User: The target is the molybdopterin synthase sulfur carrier subunit from Gammaproteobacteria.

Target sequence: MACIKFFASLREQLKCAEMEIHIPSNADVTWLIEHLVSQHSDWQEALQRKDLLVAVNQTLCSKQAPISNTDEIALFPPVTGG

Starting antibody Fv, numbered sequentially along each chain: VH: QVQLTESGPGLVAPSQSLSITCTVSGFSMEDSYFHWVRQPPGKGLEWLVVILTERISAYNSALKSRLSISKDNSKSQVFLKMNSLQTDDTAMYYCARTEDDVYWGQGTTLTVSS VL: DIELTQSPATLSVTPGDSVSLSCRASQSIDNSLHWYQQKSHESPRLLIKYVSQLMSGIPSRFSGSGSGTDFTLSINSVETEDFGMYFCQQDFGDHITFGGGTKLEIK

Backbone model:
Amino acid sequence: MACIKFFASLREQLKCAEMEIHIPSNADVTWLIEHLVSQHSDWQEALQRKDLLVAVNQTLCSKQAPISNTDEIALFPPVTGG
Amino acid sequence: QVQLTESGPGLVAPSQSLSITCTVSGFSMEDSYFHWVRQPPGKGLEWLVVILTERISAYNSALKSRLSISKDNSKSQVFLKMNSLQTDDTAMYYCARTEDDVYWGQGTTLTVSS
Amino acid sequence: DIELTQSPATLSVTPGDSVSLSCRASQSIDNSLHWYQQKSHESPRLLIKYVSQLMSGIPSRFSGSGSGTDFTLSINSVETEDFGMYFCQQDFGDHITFGGGTKLEIK
């Protein structure tokens, strides 16, 4: 299970600081975001922003970054505001 | 009230290193992003770096090899180090905090001169 | 690297005039465009975030518009307190850039 963490104002918006998710083969961050919204439809506004930031294993990366069950994936609001 | 106060050396010689400190009061360090931004005299603003967590930062690509940011949440301080200073690094250096709003310090002047 | 080009570099106006300041991005930044005012010897002050969201305490004579690559800051009936520098800033991603600024000065 991968560890998903939510930071800054995103943590309050979702009322969730972290969770664990099973990652299928060949998934990327885009898949993760879509999966989270499918499980939590009230998270769509917060998570489906084009300017959402992502880090995989503490490195900022694109939403096309591949992910696996050993990863820690962090989601952040934009750098000037959340 | 949120306040940010920069402190630094003022005057340094070329090739030396800059170390400046931003002291933050009135707000939690853990839920905020901190930036360093500089402004050469009579010129525009140049973003240097943001720190998102103690381990996650993003740097201005042209300056990345010379910059280092860190923070100490227990002391409510953010630190900037810049190596190999040259005269064109002369500027006002600001720290800024972002969350819902943006808070700026008053800035600290660095002059790089022999 | 997203460049922001502000124009004109200088606007000379009489108080009471209405003005528009332009900011153009080198690629689409959607609505991730913010406007700052900086008066002499002061720190920058955020006026507008996300193109058109006026910050608390900013007079309603300020407004913003645009999307994608072309953005405008408008000041309806300039007051003497409005003279200074105006910068646009983008954060579409993990890197911030500022425009070169527009100086608003008294004619």

All structures and binding effects here are computed predictions rather than measurements.

What does light-chain Ile96 to Arg do?

Expert: It is predicted to be neutral, so the starting design remains the incumbent, the best so far. Either side chain at this CDR-L3 position rests against target Val79. Elsewhere, heavy-chain Glu99 gains a hydrogen bond to target Ser9, while hydrogen bonds from heavy-chain Thr98 to target Val79 and from light-chain Asp91 to the target's Thr80 side chain disappear. These shifts may offset each other.

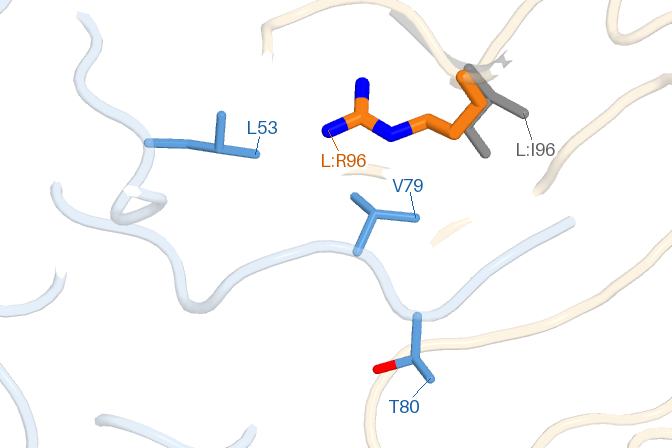
Light-chain Ile96 to Arg near target Leu53, Val79 and Thr80, with the old side chain gray, the new one orange and target residues blue. Throughout, dashed lines are the polar contacts of just the one model drawn; the discussion ignores those that don't recur across predictions.

User: And heavy-chain Asp100 to Tyr?

Expert: Computed binding goes up, and this mutant becomes the incumbent. The aspartate in CDR-H3 has no lasting contact with the target, whereas tyrosine lies against target Ala8, Ser9 and Glu12 and hydrogen-bonds to that glutamate. Neighboring heavy-chain Glu99 also gains a hydrogen bond to the target's Ser9 backbone. The likely advantage is that a ring with a hydrogen-bond donor suits this acidic spot better than a negative charge does.

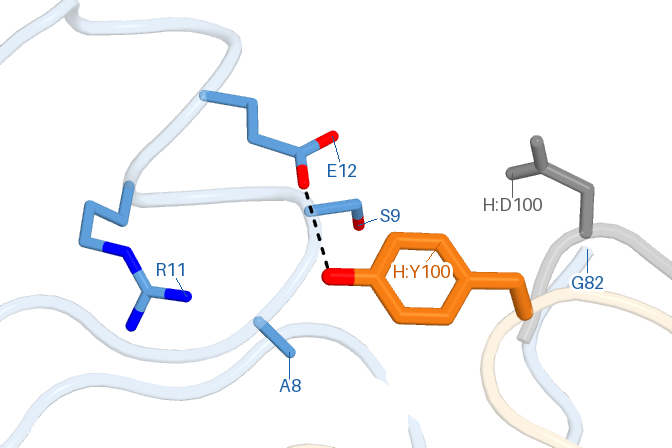
Heavy-chain Asp100 to Tyr beside target Ala8, Ser9 and Glu12.

User: What about heavy-chain Tyr100 to Glu, with light-chain Asp91 to Glu and Phe92 to Trp?

Expert: The calculation disfavors this mutant. Glutamate at heavy-chain 100 loses the tyrosine's contacts and returns a negative charge to the vicinity of target Glu12, plausibly the main cost. Light-chain Glu91 preserves hydrogen bonding to target Thr80, but light-chain Trp92 only grazes target Lys50, where phenylalanine packs.

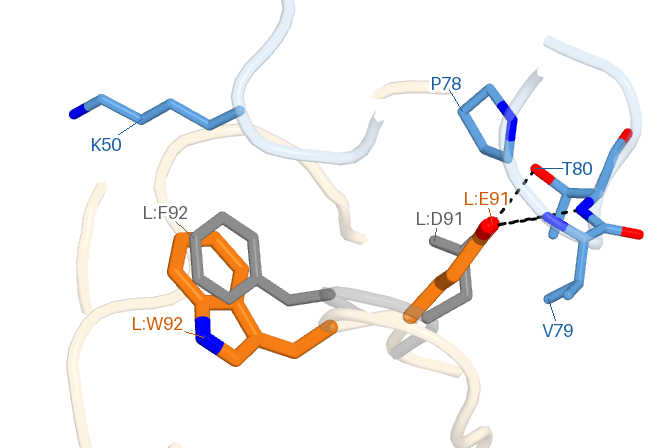
Light-chain Asp91 to Glu and Phe92 to Trp near target Lys50, Pro78, Val79 and Thr80.

User: How do heavy-chain Leu52 to Gly and Ser57 to Asp fare with light-chain Ile96 to Phe?

Expert: The modelled interaction gets much weaker. The mutant cannot be placed reliably on the target, so its contacts are unknown. In the incumbent, heavy-chain Leu52 in CDR-H2 covers target Leu60 and Phe76, heavy-chain Ser57 skims that same leucine, and light-chain Ile96 meets target Val79. Glycine would strip away hydrophobic packing, though any of the replacements could contribute.

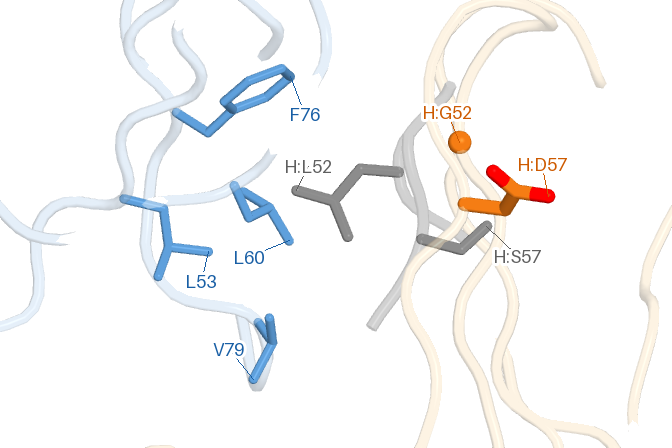
Heavy-chain Leu52 to Gly and Ser57 to Asp, overlaid on the incumbent's pose near target Leu60 and Phe76.

User: What happens with heavy-chain Tyr33 to Phe and light-chain Gly93 to Thr?

Expert: The pair is predicted to be beneficial, and both carry forward. In CDR-H1, phenylalanine gives up the hydrogen bond to the target's Pro77 backbone, yet stays against target Phe76, Pro77 and Val79 and adds Ala8. This nonpolar patch appears to need the ring more than the hydroxyl. Light-chain 93 stays peripheral, near target Leu53, while light-chain Ser32 gains a hydrogen bond to target Asp51. Neither replacement can be credited alone.

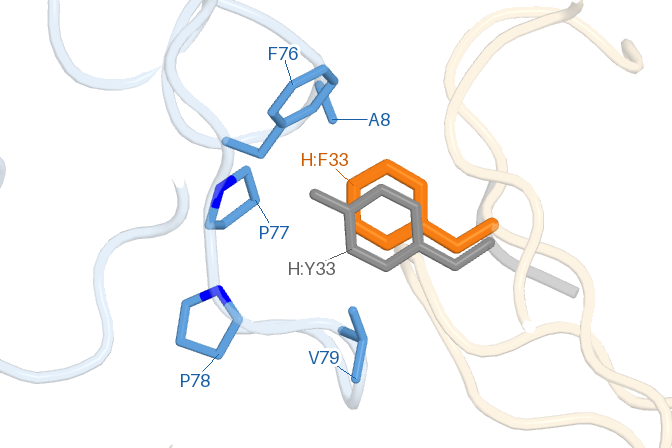
Heavy-chain Tyr33 to Phe among target Ala8, Phe76, Pro77 and Val79.

User: What about heavy-chain Asp31 to Trp, Leu52 to Tyr and Thr53 to Met?

Expert: Computed binding goes down sharply, and no trustworthy arrangement emerges. In the incumbent, heavy-chain Asp31 forms a salt bridge with target Arg11, while heavy-chain Leu52 and Thr53 together cover target Phe7, Leu60 and Phe76. Removing the charge pair while crowding that surface with larger side chains is a possible explanation.

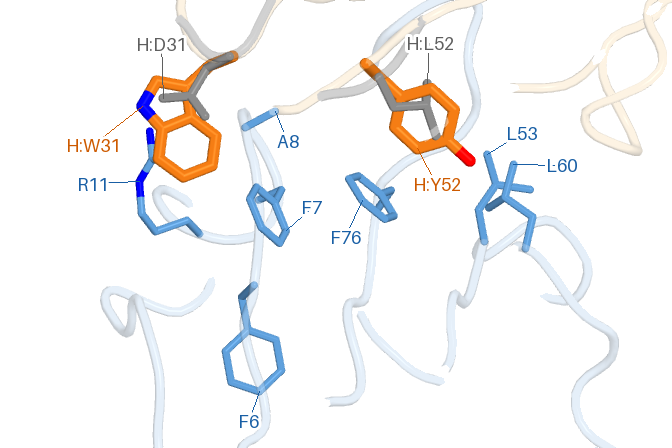
Heavy-chain Asp31 to Trp and Leu52 to Tyr, overlaid on the incumbent's pose near target Arg11, Leu60 and Phe76.

User: And heavy-chain Glu99 to Asp alone?

Expert: The modelled interaction is about as strong as before, so the incumbent keeps glutamate. The shorter acid still hydrogen-bonds to the side chain and backbone of target Ser9, although it loses the bond to target Gly82 and shifts its packing to Pro77 and Gly81. Either carboxylate seems able to serve the serine.

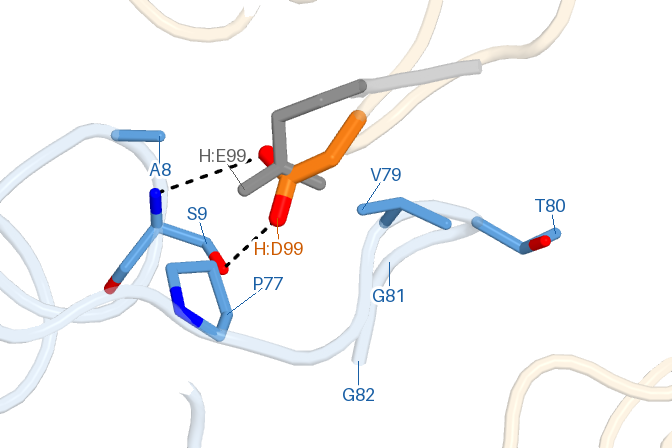
Heavy-chain Glu99 to Asp near target Ser9, Pro77, Gly81 and Gly82.

User: How does heavy-chain Val50 to Ala do with light-chain Ser32 to Gln and Thr93 to Gly?

Expert: It is strongly disfavored by the calculation. Alanine no longer reaches target Val79, and glutamine in CDR-L1 leans on target Asp51 without the serine's hydrogen bond. Light-chain 93 remains marginal either way. Packing on target Lys50, Leu60 and Thr80 also thins, suggesting a loosening across both chains.

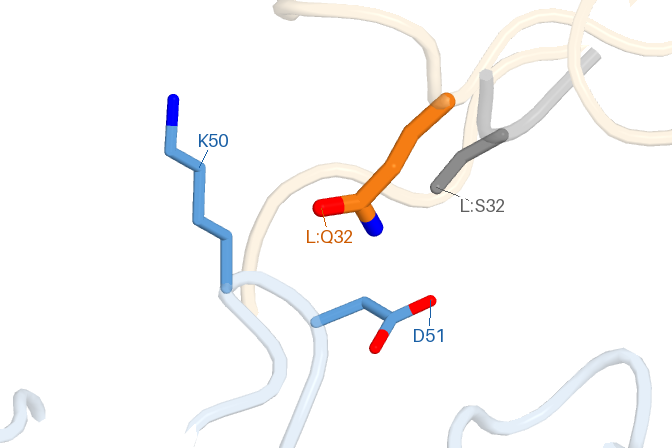
Light-chain Ser32 to Gln beside target Lys50 and Asp51.

User: What of heavy-chain Asp31 to Glu with light-chain Phe92 to Asn?

Expert: This mutant is predicted to be deleterious. Glutamate keeps the salt bridge to target Arg11 and adds a hydrogen bond to the Ala8 backbone. Asparagine, however, abandons the phenylalanine's packing on target Lys50. Lysine's long hydrocarbon stem suits a nonpolar neighbor, so that loss may outweigh the added bond.

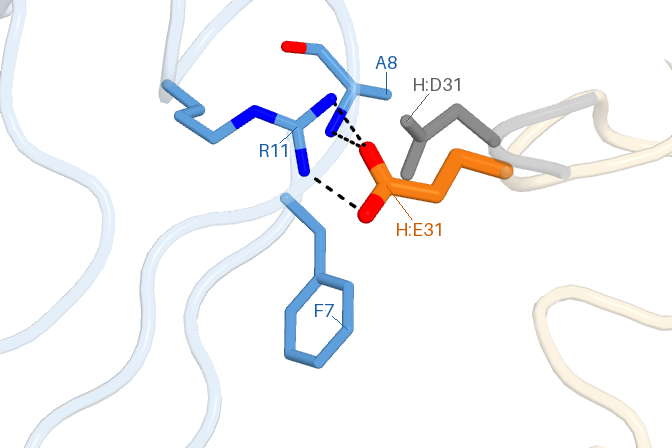
Heavy-chain Asp31 to Glu near target Phe7, Ala8 and Arg11.

User: What do light-chain Tyr50 to Leu, Asp91 to Leu and Thr93 to Ile do?

Expert: They make the modelled interaction far weaker. Replacing the CDR-L2 tyrosine removes its hydrogen bond to the target's Gly81 backbone. Light-chain Leu91 trades hydrogen bonding with target Thr80 for contact with Val79, and light-chain Gln89 loses its bond to that threonine too. The isoleucine adds little contact. The target's tail probably needs polar partners that these hydrocarbons cannot supply.

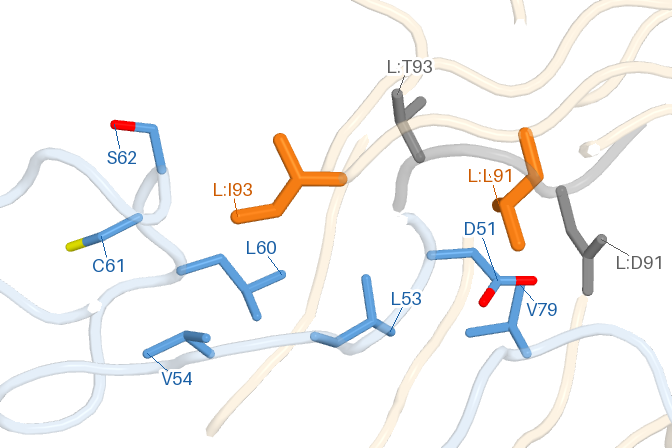
Light-chain Asp91 to Leu and Thr93 to Ile near target Asp51, Leu53, Ser62 and Val79.

User: And heavy-chain Leu52 to Ile with light-chain Asp91 to Trp?

Expert: Computed binding goes down. Isoleucine retains the leucine's contacts with target Leu60 and Phe76. Tryptophan spreads across target Leu53, Pro78, Val79 and Thr80 but forfeits the aspartate's hydrogen bonds, and some heavy-chain packing on target Phe7, Ala8 and Val79 is lost. The large ring may gain its own contacts at the expense of the overall fit.

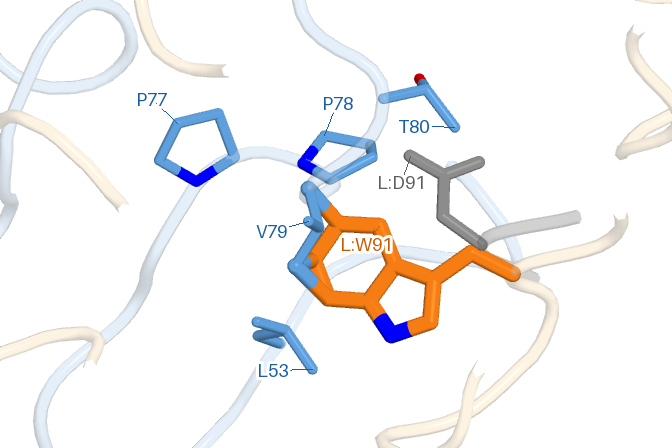
Light-chain Asp91 to Trp among target Leu53, Pro78, Val79 and Thr80.

User: What about light-chain Asp91 to Ser, Phe92 to Leu and Asp94 to Ala?

Expert: This mutant is favored by the calculation and becomes the incumbent. Serine only brushes target Asp51, Val79 and Thr80, giving up the aspartate's hydrogen bonds. Leucine maintains the packing on target Lys50, and alanine keeps target Leu53 while releasing Leu60. Elsewhere, heavy-chain Thr98 gains a backbone hydrogen bond with target Gly81, light-chain Tyr50 bonds to target Asp51, and light-chain Asp30 settles against target Lys50.

Removing carboxylates near an acidic residue and a hydrophobic patch may reduce repulsion and the cost of shedding water, though the individual contributions are unresolved.

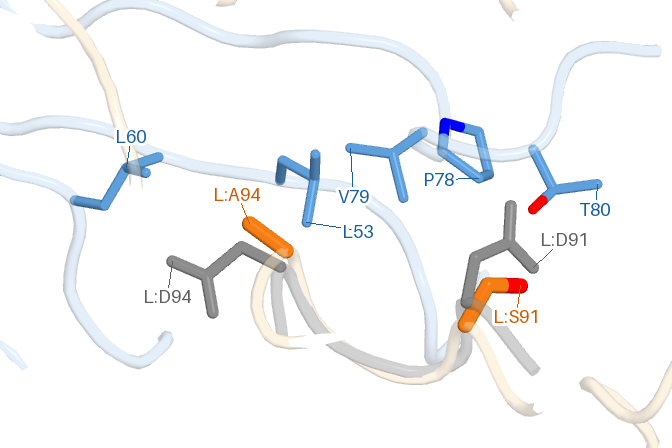
Light-chain Asp91 to Ser and Asp94 to Ala near target Leu53, Leu60, Val79 and Thr80.

User: How do heavy-chain Val50 to Tyr and Arg55 to Gln fare?

Expert: Together they are predicted to be deleterious. Tyrosine presses on target Leu60 and Val79, where valine now makes only glancing contact with Val79, and glutamine meets target Gln58 as arginine does. However, light-chain Tyr50 loses a hydrogen bond to the target's Thr80 backbone, and light-chain Ala94 leaves target Leu53. The extra bulk may disturb how the light chain sits.

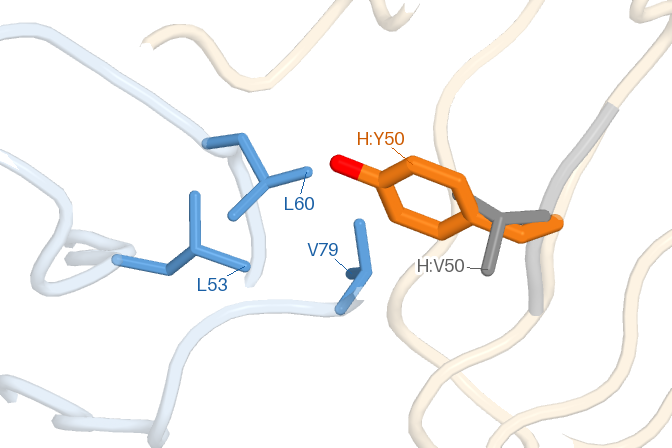
Heavy-chain Val50 to Tyr near target Leu53, Leu60 and Val79.

User: What happens with heavy-chain Phe33 to Trp and Glu99 to Leu?

Expert: The modelled interaction gets weaker. Tryptophan keeps most of the ring's packing and adds a hydrogen bond to the target's Pro78 backbone, but leucine cannot reproduce the glutamate's bonds to target Ser9. Heavy-chain Thr98 and Tyr100 also lose their bonds to target Gly81 and Glu12, respectively. Disruption of this CDR-H3 network is the likely cost.

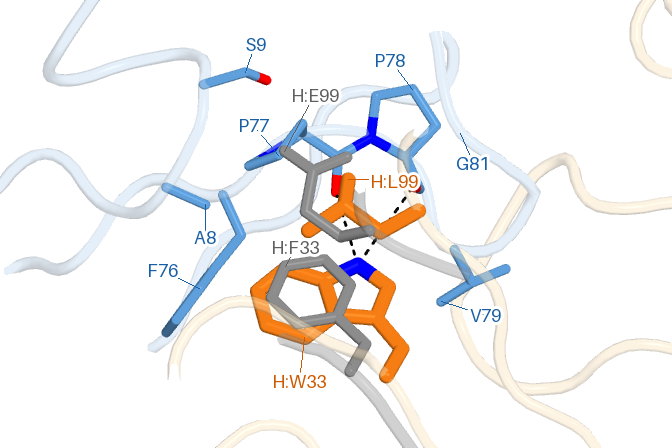
Heavy-chain Phe33 to Trp and Glu99 to Leu near target Ala8, Ser9, Phe76 and Pro78.

User: And light-chain Thr93 to Ser?

Expert: Computed binding is essentially unchanged, and threonine stays. Both residues merely skim target Leu53 and Val79, so the methyl group seems unimportant. Target Thr80 gains a hydrogen bond from light-chain Ser91 and loses one from light-chain Tyr50.

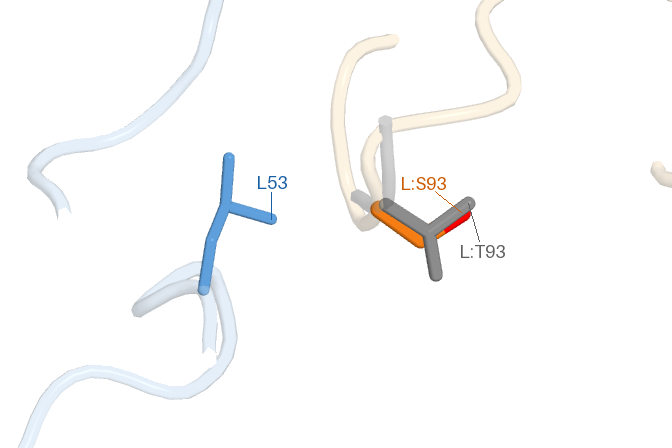
Light-chain Thr93 to Ser beside target Leu53.

User: What does heavy-chain Ile56 to Pro do?

Expert: The calculation disfavors it. Proline retains contact with target Gln58, Leu60 and Phe76 and adds Ala55, while heavy-chain Phe33 loses target Ala8. These contacts do not clearly explain the result. Proline's restricted backbone and missing amide hydrogen may suit CDR-H2 poorly.

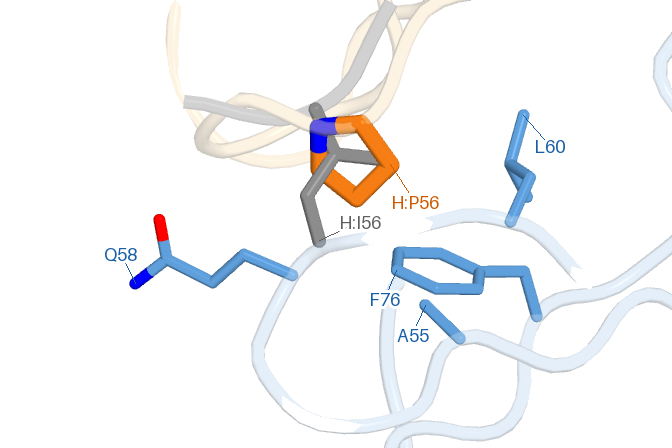
Heavy-chain Ile56 to Pro among target Ala55, Gln58, Leu60 and Phe76.

User: What about heavy-chain Val50 to Met and Arg55 to Tyr, with light-chain Leu92 to Ala?

Expert: Computed binding goes down. Methionine reaches target Val79 more fully than valine does, but heavy-chain His35 loses its contact there. Tyrosine keeps the arginine's contact with target Gln58. Alanine is too short to pack well on target Lys50, and light-chain Ala94 slips off target Leu53. Both crowding and lost light-chain packing could contribute.

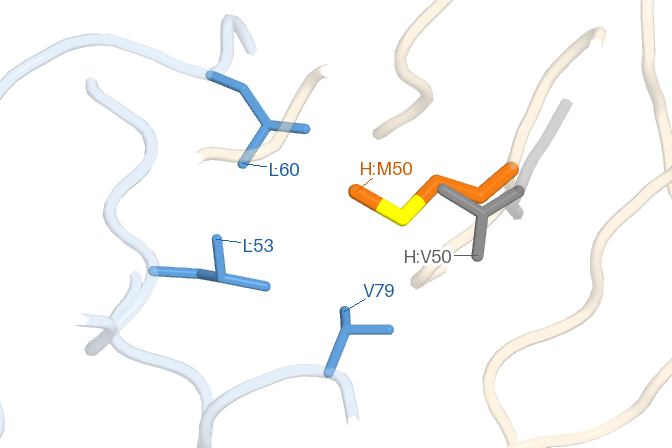
Heavy-chain Val50 to Met near target Leu53, Leu60 and Val79.

User: Which design comes out best, and what does this target want from a binder?

Expert: The incumbent is predicted to bind far better than the start, and its interface is modelled with confidence. It carries heavy-chain Tyr33 to Phe and Asp100 to Tyr, plus light-chain Asp91 to Ser, Phe92 to Leu, Gly93 to Thr and Asp94 to Ala.

Final sequence: VH: QVQLTESGPGLVAPSQSLSITCTVSGFSMEDSFFHWVRQPPGKGLEWLVVILTERISAYNSALKSRLSISKDNSKSQVFLKMNSLQTDDTAMYYCARTEYDVYWGQGTTLTVSS VL: DIELTQSPATLSVTPGDSVSLSCRASQSIDNSLHWYQQKSHESPRLLIKYVSQLMSGIPSRFSGSGSGTDFTLSINSVETEDFGMYFCQQSLTAHITFGGGTKLEIK

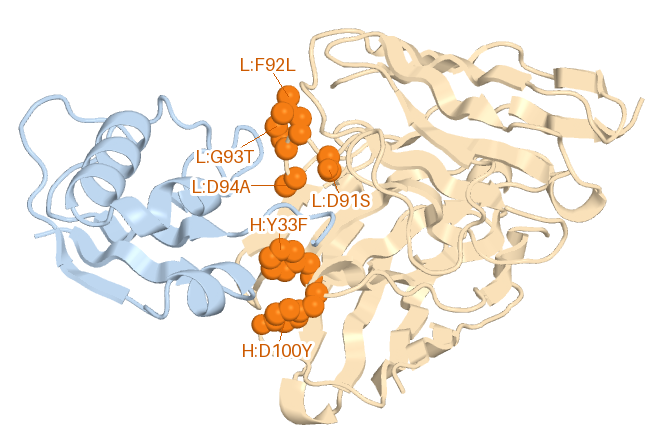
The final complex, with the target pale blue, the binder pale orange and side chains that differ from the start as orange spheres.

On the heavy chain, the predictions favor tyrosine at 100 against target Ala8, Ser9 and Glu12, the only replacement that improves computed binding when tried alone. They also favor an acid at 99 for target Ser9 and aspartate at 31 for target Arg11. Heavy-chain Phe33, His35, Leu52, Thr53 and Ile56 cover the target's nonpolar surface around Phe7, Leu60, Phe76 and Val79, while heavy-chain Thr98 hydrogen-bonds to the tail's backbone.

On the light chain, they favor a less acidic CDR-L3, with a small polar residue at 91, alanine at 94, and a hydrophobic side chain at 92 long enough to reach target Lys50. Light-chain Asp30 pairs with that lysine, and light-chain Ser32, Tyr50 and Gln89 supply hydrogen bonds around target Asp51 and Thr80.

The predictions argue against an acid at heavy-chain 100 and proline at heavy-chain 56. More tentatively, since these replacements come in combinations, they discourage resizing heavy-chain Val50, drastically shrinking or enlarging heavy-chain Leu52, putting bulky hydrophobic residues at light-chain 91, and removing the polar partners of target Ser9 and Asp51.